# Substitutions in an antibody Fv against a bacterial helix-turn-helix type 11 domain-containing protein

Target, a bacterial helix-turn-helix type 11 domain-containing protein: MTRRSQRAFFRKIYLAWLIDNGRHNLRTLQEKTGMPRRTLQDSLKDLEDIGIRCIFEQSNGERNNCGLYRVMDWGPIRRSWVRSNLLLLKEELEQ

Starting Fv, numbered sequentially along each chain: VH: EVQLVQSGAEVKKPGASVKVSCKASGYTFKRYDIYWVRQAPGQGLEWIGEIDPSNGYTNFNEKFKSRATLTVDTSTSTAYLELSSLRSEDTAVYYCARGEDLSYWGQGTLVTVSS VL: DIQMTQSPSSLSASVGDRVTITCKASQNVISLLAWFQQKPGKAPKGLIRSAKTLESGVPSRFSGSGSGTDFTLTISSLQPEDFATYYCQQDSLFTVTFGQGTKVEIK

A model of the two together, with the target as the first chain:
């Protein structure tokens, strides 16, 4: 795995962590991560490729675009490892 | 002080199940994962899996995934490992440990599987 | 699956000796490697995490080095309480695996 591919992979892991441990939609994720909107959308879509199932869960109302992302399954990825290595993952976002 | 106190030794026949408890004290139970590791006599350490007490999420070594169940009871700050379809090679000392800092382990529970 | 191979499997040493134990991973584990000490009848005790970081309360005679696939635990001057079995452990995104152990015995 190239260094560039590794960084992209770790950014996706950290993105999943943020979603699993906060209340996030696309706007709040942009504010938290500083990622460009298209990059963020692509990263969310790409979570399935690494085995993380993440959905956008709409609120029980008629409000348009009201909802939050939710991690349903971490797949093969150990959530315990992610929690223990957040500093490593966060550094990959800030590059 | 952080302590993890495990249930006592068990003797089982092949095909049975065993449930080992791990009572935690001295810290906020929901803040740290509980790891389960075993050690067969004269052998090294083998990771079984882990559980997050805050939400019940588990990860397993594939070797054990079909036979192991990890649960927690947050009201008693107790974690449980249940291992089914026991075989003689499951004879081991079973440890719980607090994740992240790895400095806090239970005393171990000897499970002996014999006919 | 990541396999961890320790060398040697056992060694005999005297108090005051410098002891070196190696651990080789079958895949790159970056620096996500820990070392544990275990005495007979006791649970393992963490010594080093992240290849080089001493756990709290661990004497400074213990040190770790390496990255990627090749790692070393060094005891600079062996003490009577250091006779034990030592395990390396990788803690990756997917699995936890331990080396087979290195028994350090009195010469």
């Amino acid at each position: 795995m190239t260094r560039r591919s590794q960084r992209a992979f770790f950014r996706k892991i950290y993105l999943a962590w943020l979603i699993d441990n906060g209340r996030h939609n696309l706007r709040t994720l942009q504010e938290k991560t500083g990622m460009p909107r298209r990059t963020l959308q692509d990263s969310l879509k790409d979570l399935e490729d690494i085995g993380i199932r993440c959905i956008f869960e709409q609120s029980n109302g008629e409000r348009n675009n009201c909802g939050l992302y939710r991690v349903m399954d971490w797949g093969p990825i150990r959530r315990s490892w992610v929690r223990s290595n957040l500093l490593l993952l966060k550094e990959e976002l800030e590059q | 002080e952080v302590q993890l106190v495990q249930s006592g030794a068990e003797v089982k026949k092949p095909g049975a199940s065993v449930k080992v408890s791990c009572k935690a004290s001295g810290y906020t139970f929901k803040r740290y994962d509980i790891y389960w590791v075993r050690q067969a006599p004269g052998q090294g350490l083998e990771w079984i899996g882990e559980i997050d007490p805050s939400n019940g999420y588990t990860n397993f070594n594939e070797k054990f995934k079909s036979r192991a169940t990890l649960t927690v009871d947050t009201s008693t700050s107790t974690a449980y490992l249940e291992l089914s379809s026991l075989r003689s090679e499951d004879t081991a000392v079973y440890y719980c440990a607090r994740g992240e800092d790895l400095s806090y382990w239970g005393q171990g529970t000897l499970v002996t599987v014999s006919s | 699956d990541i396999q961890m191979t320790q060398s040697p499997s056992s060694l005999s040493a005297s108090v005051g000796d410098r002891v070196t134990i190696t651990c080789k991973a079958s895949q790159n584990v970056i620096s996500l490697l820990a070392w544990f000490q275990q005495k007979p009848g006791k649970a393992p005790k963490g010594l080093i995490r992240s290849a080089k970081t001493l756990e709290s309360g661990v004497p400074s005679r213990f040190s770790g080095s390496g990255s990627g696939t090749d790692f070393t635990l060094t005891i600079s001057s062996l003490q009577p309480e250091d006779f034990a079995t030592y395990y390396c452990q990788q803690d990756s995104l997917f699995t936890v695996t331990f080396g087979q152990g290195t028994k350090v015995e009195i010469k």

All structures and changes in binding described here are computational predictions, and none has been confirmed by experiment.

## Mutant 1

Heavy-chain aspartate 33 is changed to asparagine and heavy-chain tyrosine 35 to tryptophan, both in CDR-H1. Asp33 forms a salt bridge with target Arg83 and a hydrogen bond with target Ser80, while Tyr35 hydrogen-bonds to target Arg78 and Ser80.

The mutant is predicted to bind worse than the starting design, which is retained. Its position on the target is uncertain. The bulky indole may crowd the site, although the two substitutions are not separated here.

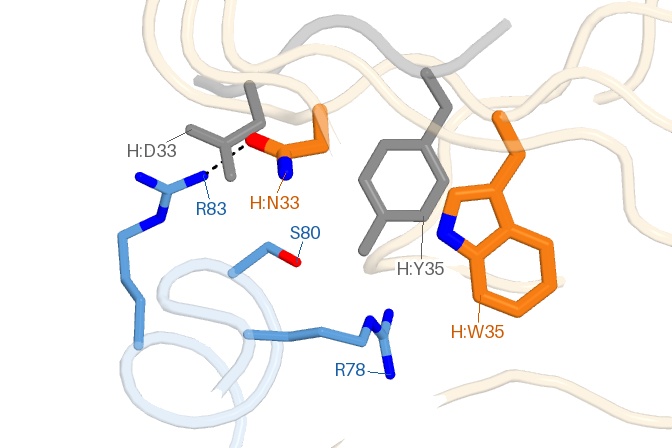
Heavy-chain aspartate 33 to asparagine and tyrosine 35 to tryptophan, with old side chains in gray, new ones in orange and target Arg78, Ser80 and Arg83 in blue. In every panel, a dashed line is a polar contact in that particular model; a bond that most other predictions lack is treated as absent in the text.

## Mutant 2

Heavy-chain aspartate 33 to asparagine is now paired with light-chain phenylalanine 94 to glutamine. Asp33 engages target Ser80 and Arg83, and Phe94, in CDR-L3, rests against target loop residues Pro76 and Ile77.

Predicted binding is far worse than for the starting design, and both substitutions are dropped. No reliable model of the complex emerges. A polar amide is plausibly a poor replacement for a phenyl ring on this nonpolar patch.

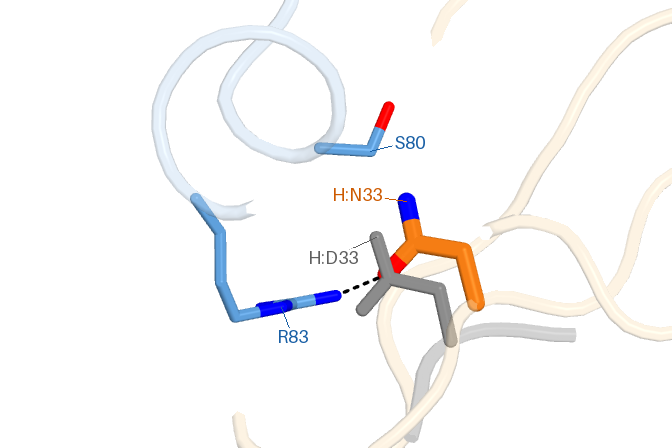
Heavy-chain aspartate 33 to asparagine, beside target Ser80 and Arg83.

## Mutant 3

In light-chain CDR-L3, serine 92 is changed to arginine and leucine 93 to valine. Both original residues hydrogen-bond through their backbones to target Arg78, and Leu93 also lies against target Phe9 and Trp81.

This pair is predicted to bind far worse, so the starting design stands. The mutant cannot be placed with confidence. A long, positively charged side chain near target Arg78 could cause repulsion or crowding, but its effect is not isolated.

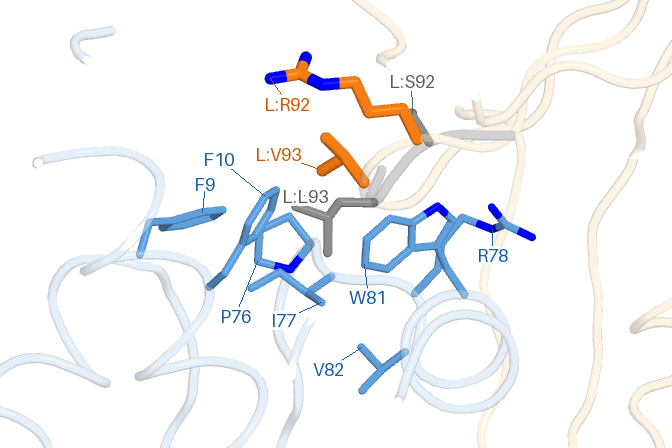
Light-chain serine 92 to arginine and leucine 93 to valine, overlaid on the earlier design's pose near target Phe9, Arg78 and Trp81.

## Mutant 4

Heavy-chain arginine 31 is changed to threonine and heavy-chain tyrosine 35 to histidine. Arg31, in CDR-H1, only grazes target Arg83, whereas Tyr35 hydrogen-bonds to target Arg78 and Ser80.

The mutant is predicted to bind about as well as the starting design and is not adopted. Thr31 has no lasting target contact, and His35 just reaches target Arg78. Some heavy-chain packing is lost, but heavy-chain Glu50 and Tyr57 gain hydrogen bonds to target Ser80 and the Gly75 backbone, respectively, and heavy-chain Glu100 gains a salt bridge to target Arg83. These gains may offset the losses.

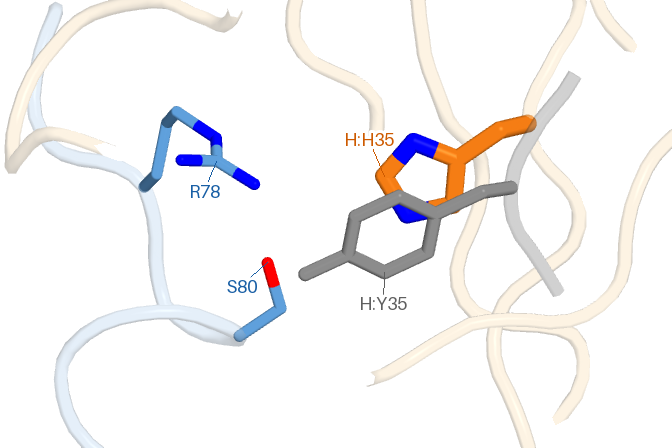
Heavy-chain tyrosine 35 to histidine, with target Arg78 and Ser80.

## Mutant 5

Light-chain isoleucine 30 is changed to tyrosine and light-chain phenylalanine 94 to serine. Ile30, in CDR-L1, brushes target Gln6, and Phe94 covers target Pro76 and Ile77.

Relative to the starting design, the mutant is predicted to bind far worse and is discarded. Its contacts cannot be assigned reliably. As in mutant 2, a polar residue replaces Phe94, which suggests that the ring's packing matters, though Tyr30 may also contribute.

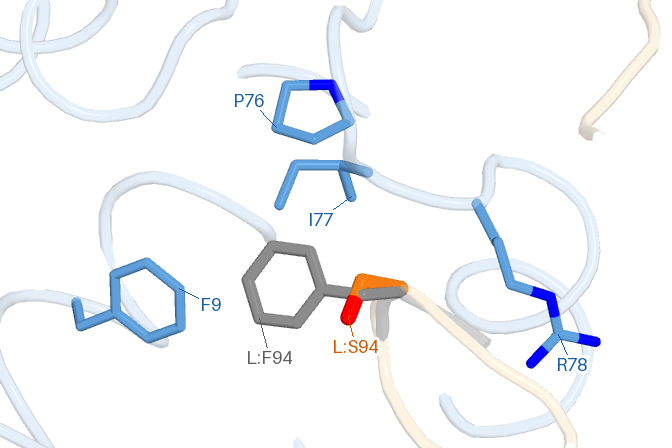
Light-chain phenylalanine 94 to serine, with target Phe9, Pro76, Ile77 and Arg78.

## Mutant 6

Heavy-chain asparagine 55 to tyrosine, in CDR-H2, is combined with light-chain valine 96 to tryptophan, in CDR-L3. Asn55 makes marginal contact with target Arg79, as does Val96 with target Arg78.

The combination is predicted to bind far worse, leaving the starting design in place. No dependable binding geometry is obtained. One or both aromatic side chains may be too large for the space beside these arginines.

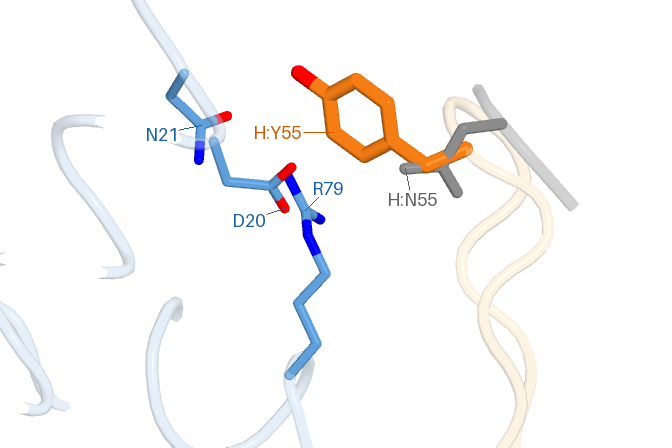
Heavy-chain asparagine 55 to tyrosine, overlaid on the earlier design's pose near target Asp20, Asn21 and Arg79.

## Mutant 7

Heavy-chain glutamate 100 is changed to proline and light-chain aspartate 91 to glutamate. Glu100, in CDR-H3, lightly touches target Arg83 and Ser84. Asp91, in CDR-L3, forms a salt bridge with target Arg78 and hydrogen-bonds through its backbone to target Trp81.

The mutant is predicted to bind better and becomes the best design so far. Glu91 keeps the salt bridge but not the hydrogen bond, and Pro100 skims target Ser80 and Ser84. Heavy-chain Asp33 and Glu50 no longer pack against target Ser80. These contacts do not explain the gain. Proline may stiffen CDR-H3, or the longer acid may reach the arginine more easily.

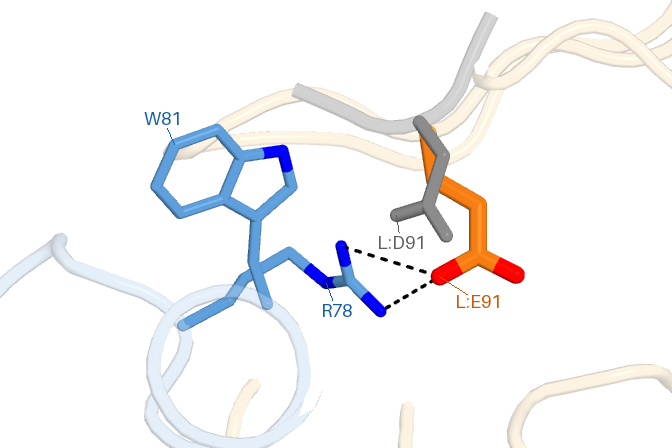
Light-chain aspartate 91 to glutamate, with target Arg78 and Trp81.

## Mutant 8

Light-chain leucine 93 is changed to valine on its own. Leu93 contacts target Phe9 and Trp81 and shares a backbone-to-backbone hydrogen bond with target Arg78.

Predicted binding is better than for mutant 7, and Val93 is carried forward. It preserves these contacts and adds target Ile77, while light-chain Phe94 now reaches target Phe9. The shorter, β-branched side chain probably lets CDR-L3 sit more snugly on the hydrophobic patch. This points to Arg92 as the likelier liability in mutant 3, although the background differs.

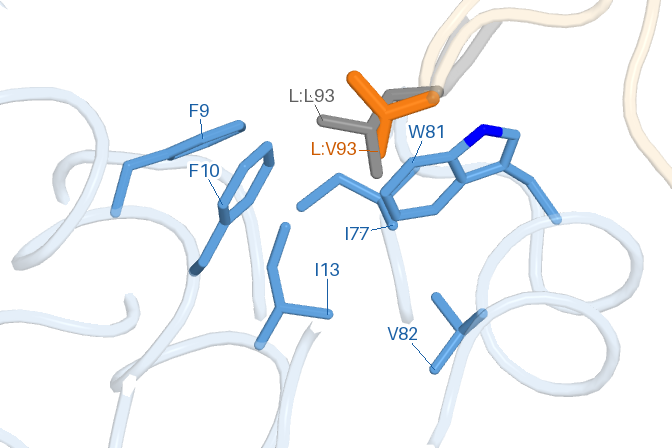
Light-chain leucine 93 to valine, among target Phe9, Ile77 and Trp81.

## Mutant 9

Heavy-chain aspartate 33 is changed to glutamate and light-chain leucine 32 to isoleucine. Asp33 hydrogen-bonds to target Ser80 and pairs with target Arg83. Leu32, in CDR-L1, leans on target Trp81.

This mutant is predicted to bind better than mutant 8 and replaces it as the best design so far. Glu33 retains the salt bridge and trades the Ser80 hydrogen bond for packing. Ile32 leaves Trp81 and only grazes target Ser84 and Asn85. Light-chain Ile30 now packs against target Phe10 and heavy-chain Glu50 hydrogen-bonds to target Ser80, while heavy-chain Tyr57 loses its bond to the target Trp74 backbone. A small resettling of the interface may underlie the gain, which cannot be assigned to either substitution.

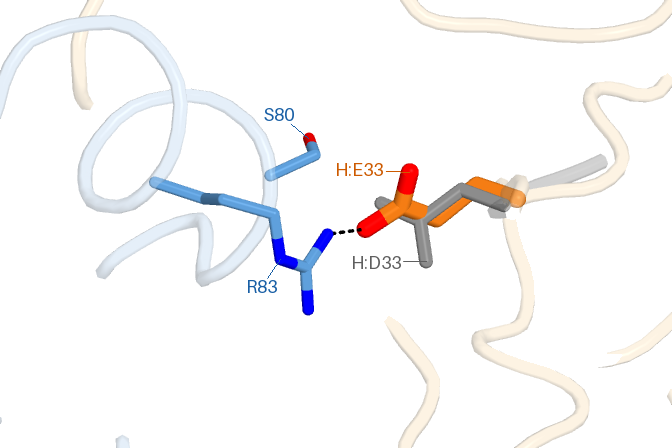
Heavy-chain aspartate 33 to glutamate, with target Ser80 and Arg83.

## Mutant 10

Light-chain phenylalanine 94 is changed to lysine. In the best design so far, the ring spans target Phe9, Pro76 and Ile77.

The lysine mutant is predicted to bind worse and is not kept. Lys94 still lies along Pro76 and Ile77 but loses Phe9. Its methylene groups probably replace only part of the ring's surface, while bringing a charge close to a nonpolar patch.

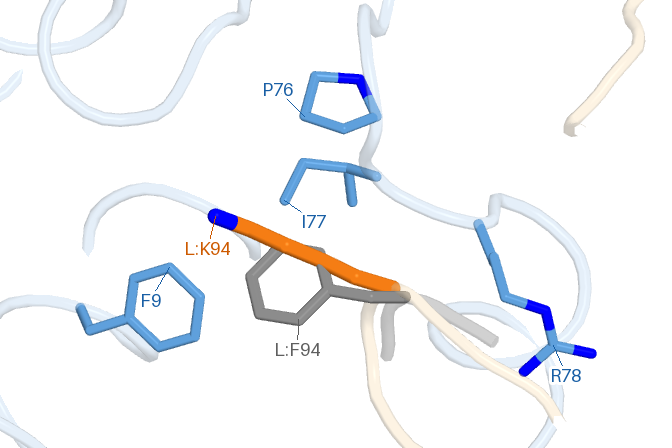
Light-chain phenylalanine 94 to lysine, with target Phe9, Pro76, Ile77 and Arg78.

## Mutant 11

Light-chain isoleucine 32 is changed to valine and light-chain phenylalanine 94 to leucine. Ile32 brushes target Ser84 and Asn85, and Phe94 contacts target Phe9, Pro76 and Ile77.

Binding is predicted to be worse than for mutant 9, and neither substitution is retained. Val32 has no persistent target contact. Leu94 keeps Pro76 and Ile77 but, like lysine, misses Phe9. Hydrophobicity alone may therefore be insufficient at position 94, although Val32 could share responsibility.

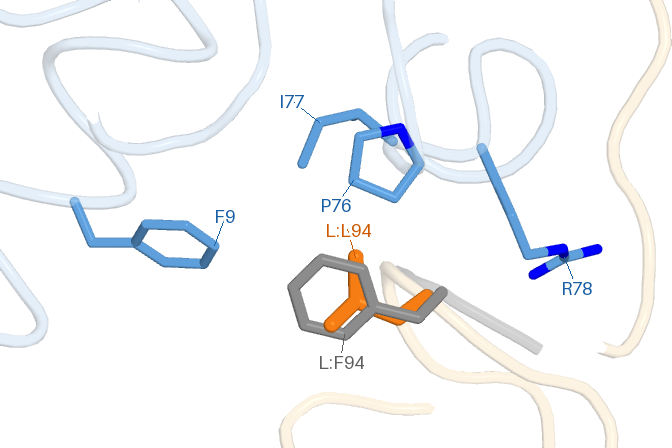
Light-chain phenylalanine 94 to leucine, with target Phe9, Pro76, Ile77 and Arg78.

## Mutant 12

Light-chain phenylalanine 94, which covers target Phe9, Pro76 and Ile77, is changed to glycine.

The mutant is predicted to bind far worse than the best design so far and is set aside. The complex cannot be modelled with confidence. Removing the side chain presumably abolishes even the partial packing that lysine and leucine provide, and may also loosen CDR-L3.

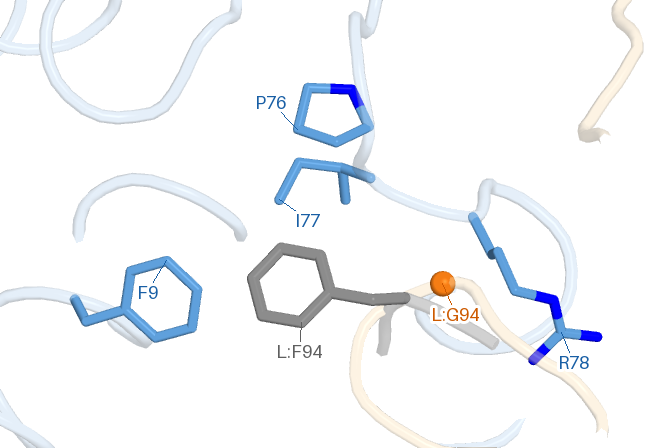
Light-chain phenylalanine 94 to glycine, overlaid on the earlier design's pose near target Phe9, Pro76, Ile77 and Arg78.

## Mutant 13

Heavy-chain asparagine 55, in glancing contact with target Arg79, is changed to threonine.

Predicted binding is essentially unchanged, and mutant 9 is retained. Thr55 touches Arg79 just as lightly, suggesting that either small polar residue suits this peripheral position.

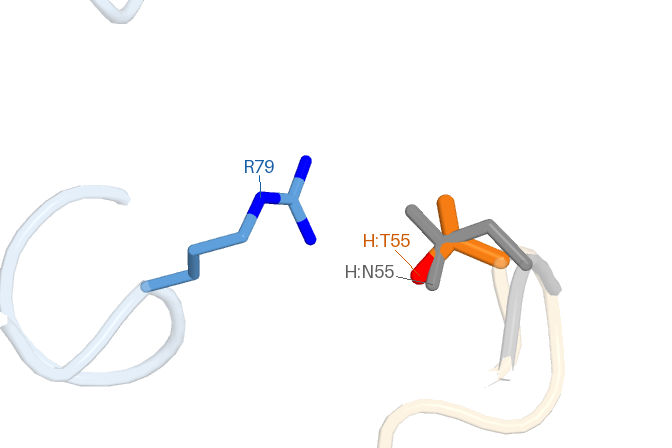
Heavy-chain asparagine 55 to threonine, beside target Arg79.

## Mutant 14

Heavy-chain glutamate 33 is changed to asparagine and light-chain isoleucine 32 to leucine. Glu33 packs against target Ser80 and forms a salt bridge with target Arg83, while Ile32 skims target Ser84 and Asn85.

The pair is predicted to bind about as well as mutant 9 and is not carried forward. Asn33 loses the salt bridge and scarcely meets Ser80, whereas Leu32 packs against target Trp81 and Asn85. The packing may compensate, or the salt bridge may contribute little. Asn33 is thus tolerated here, which casts suspicion on its partner substitutions in mutants 1 and 2.

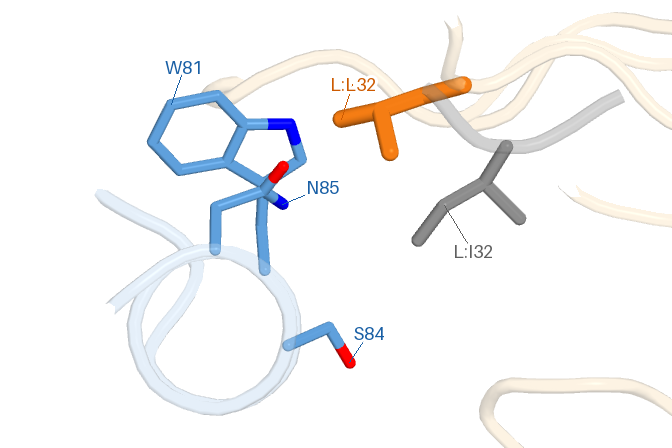
Light-chain isoleucine 32 to leucine, with target Trp81, Ser84 and Asn85.

## Mutant 15

Light-chain valine 29 is changed to isoleucine and light-chain valine 93 to leucine. Val29, in CDR-L1, has no regular target contact. Val93 sits against target Phe9, Ile77 and Trp81 and hydrogen-bonds to the target Arg78 backbone.

Compared with mutant 9, this design is predicted to bind far worse and is dropped. Ile29 likewise makes no regular contact, and Leu93 loses Ile77 while keeping the rest. This mirrors mutant 8 and supports a preference for valine at position 93. The contacts do not account for the size of the decline, to which Ile29 may contribute by disturbing CDR-L1.

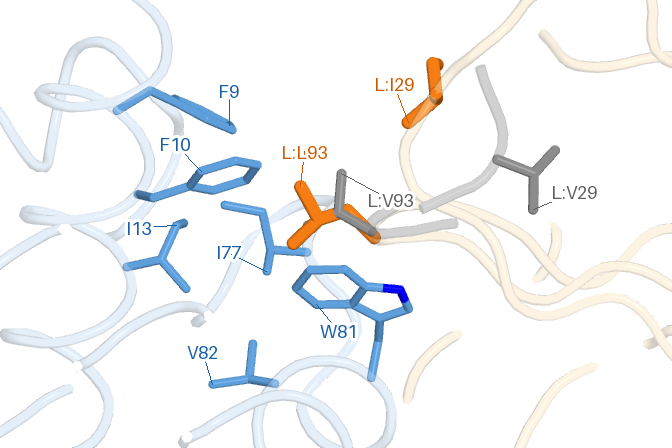
Light-chain valine 29 to isoleucine and valine 93 to leucine, with target Phe9, Ile77 and Trp81.

## Final design and interface preferences

The best design overall is mutant 9: VH: EVQLVQSGAEVKKPGASVKVSCKASGYTFKRYEIYWVRQAPGQGLEWIGEIDPSNGYTNFNEKFKSRATLTVDTSTSTAYLELSSLRSEDTAVYYCARGPDLSYWGQGTLVTVSS VL: DIQMTQSPSSLSASVGDRVTITCKASQNVISILAWFQQKPGKAPKGLIRSAKTLESGVPSRFSGSGSGTDFTLTISSLQPEDFATYYCQQESVFTVTFGQGTKVEIK

It differs from the start by heavy-chain Glu33 and Pro100 and light-chain Ile32, Glu91 and Val93. It is predicted to bind far better than the starting design, with moderate confidence in the modelled interface.

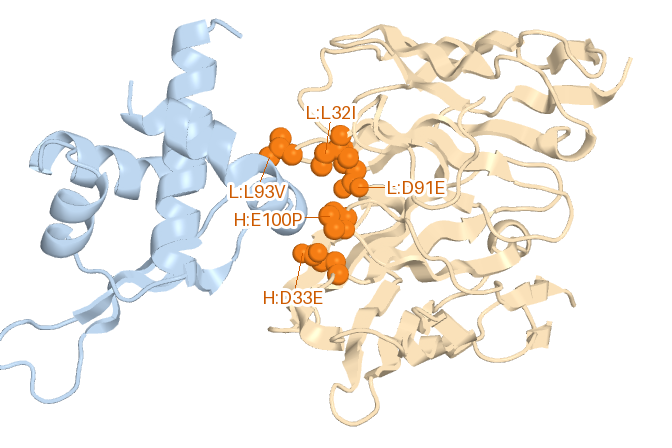
The final complex, with the target in pale blue, the Fv in pale orange and side chains that differ from the start as orange spheres.

The predictions favor a close hydrophobic fit between CDR-L3 and target Phe9, Pro76, Ile77 and Trp81. The clearest evidence is for a compact valine at light-chain position 93 and an aromatic phenylalanine at 94, where every replacement tried is predicted to bind worse.

The favored design also meets the target's arginines with acids. Heavy-chain Glu50 and light-chain Glu91 pair with target Arg78, which the CDR-L3 backbone also holds. Heavy-chain Asp52 pairs with target Arg79 and Arg83, and heavy-chain Glu33 with Arg83. The roles of Glu50 and Asp52 rest on modelled contacts alone, and the charge at heavy-chain position 33 appears dispensable in at least one setting.

The predictions argue against small, polar or charged residues at light-chain position 94. More tentatively, because these substitutions occur only in pairs, they disfavor arginine at light-chain position 92 and larger aromatic side chains at heavy-chain positions 35 and 55 or light-chain position 96.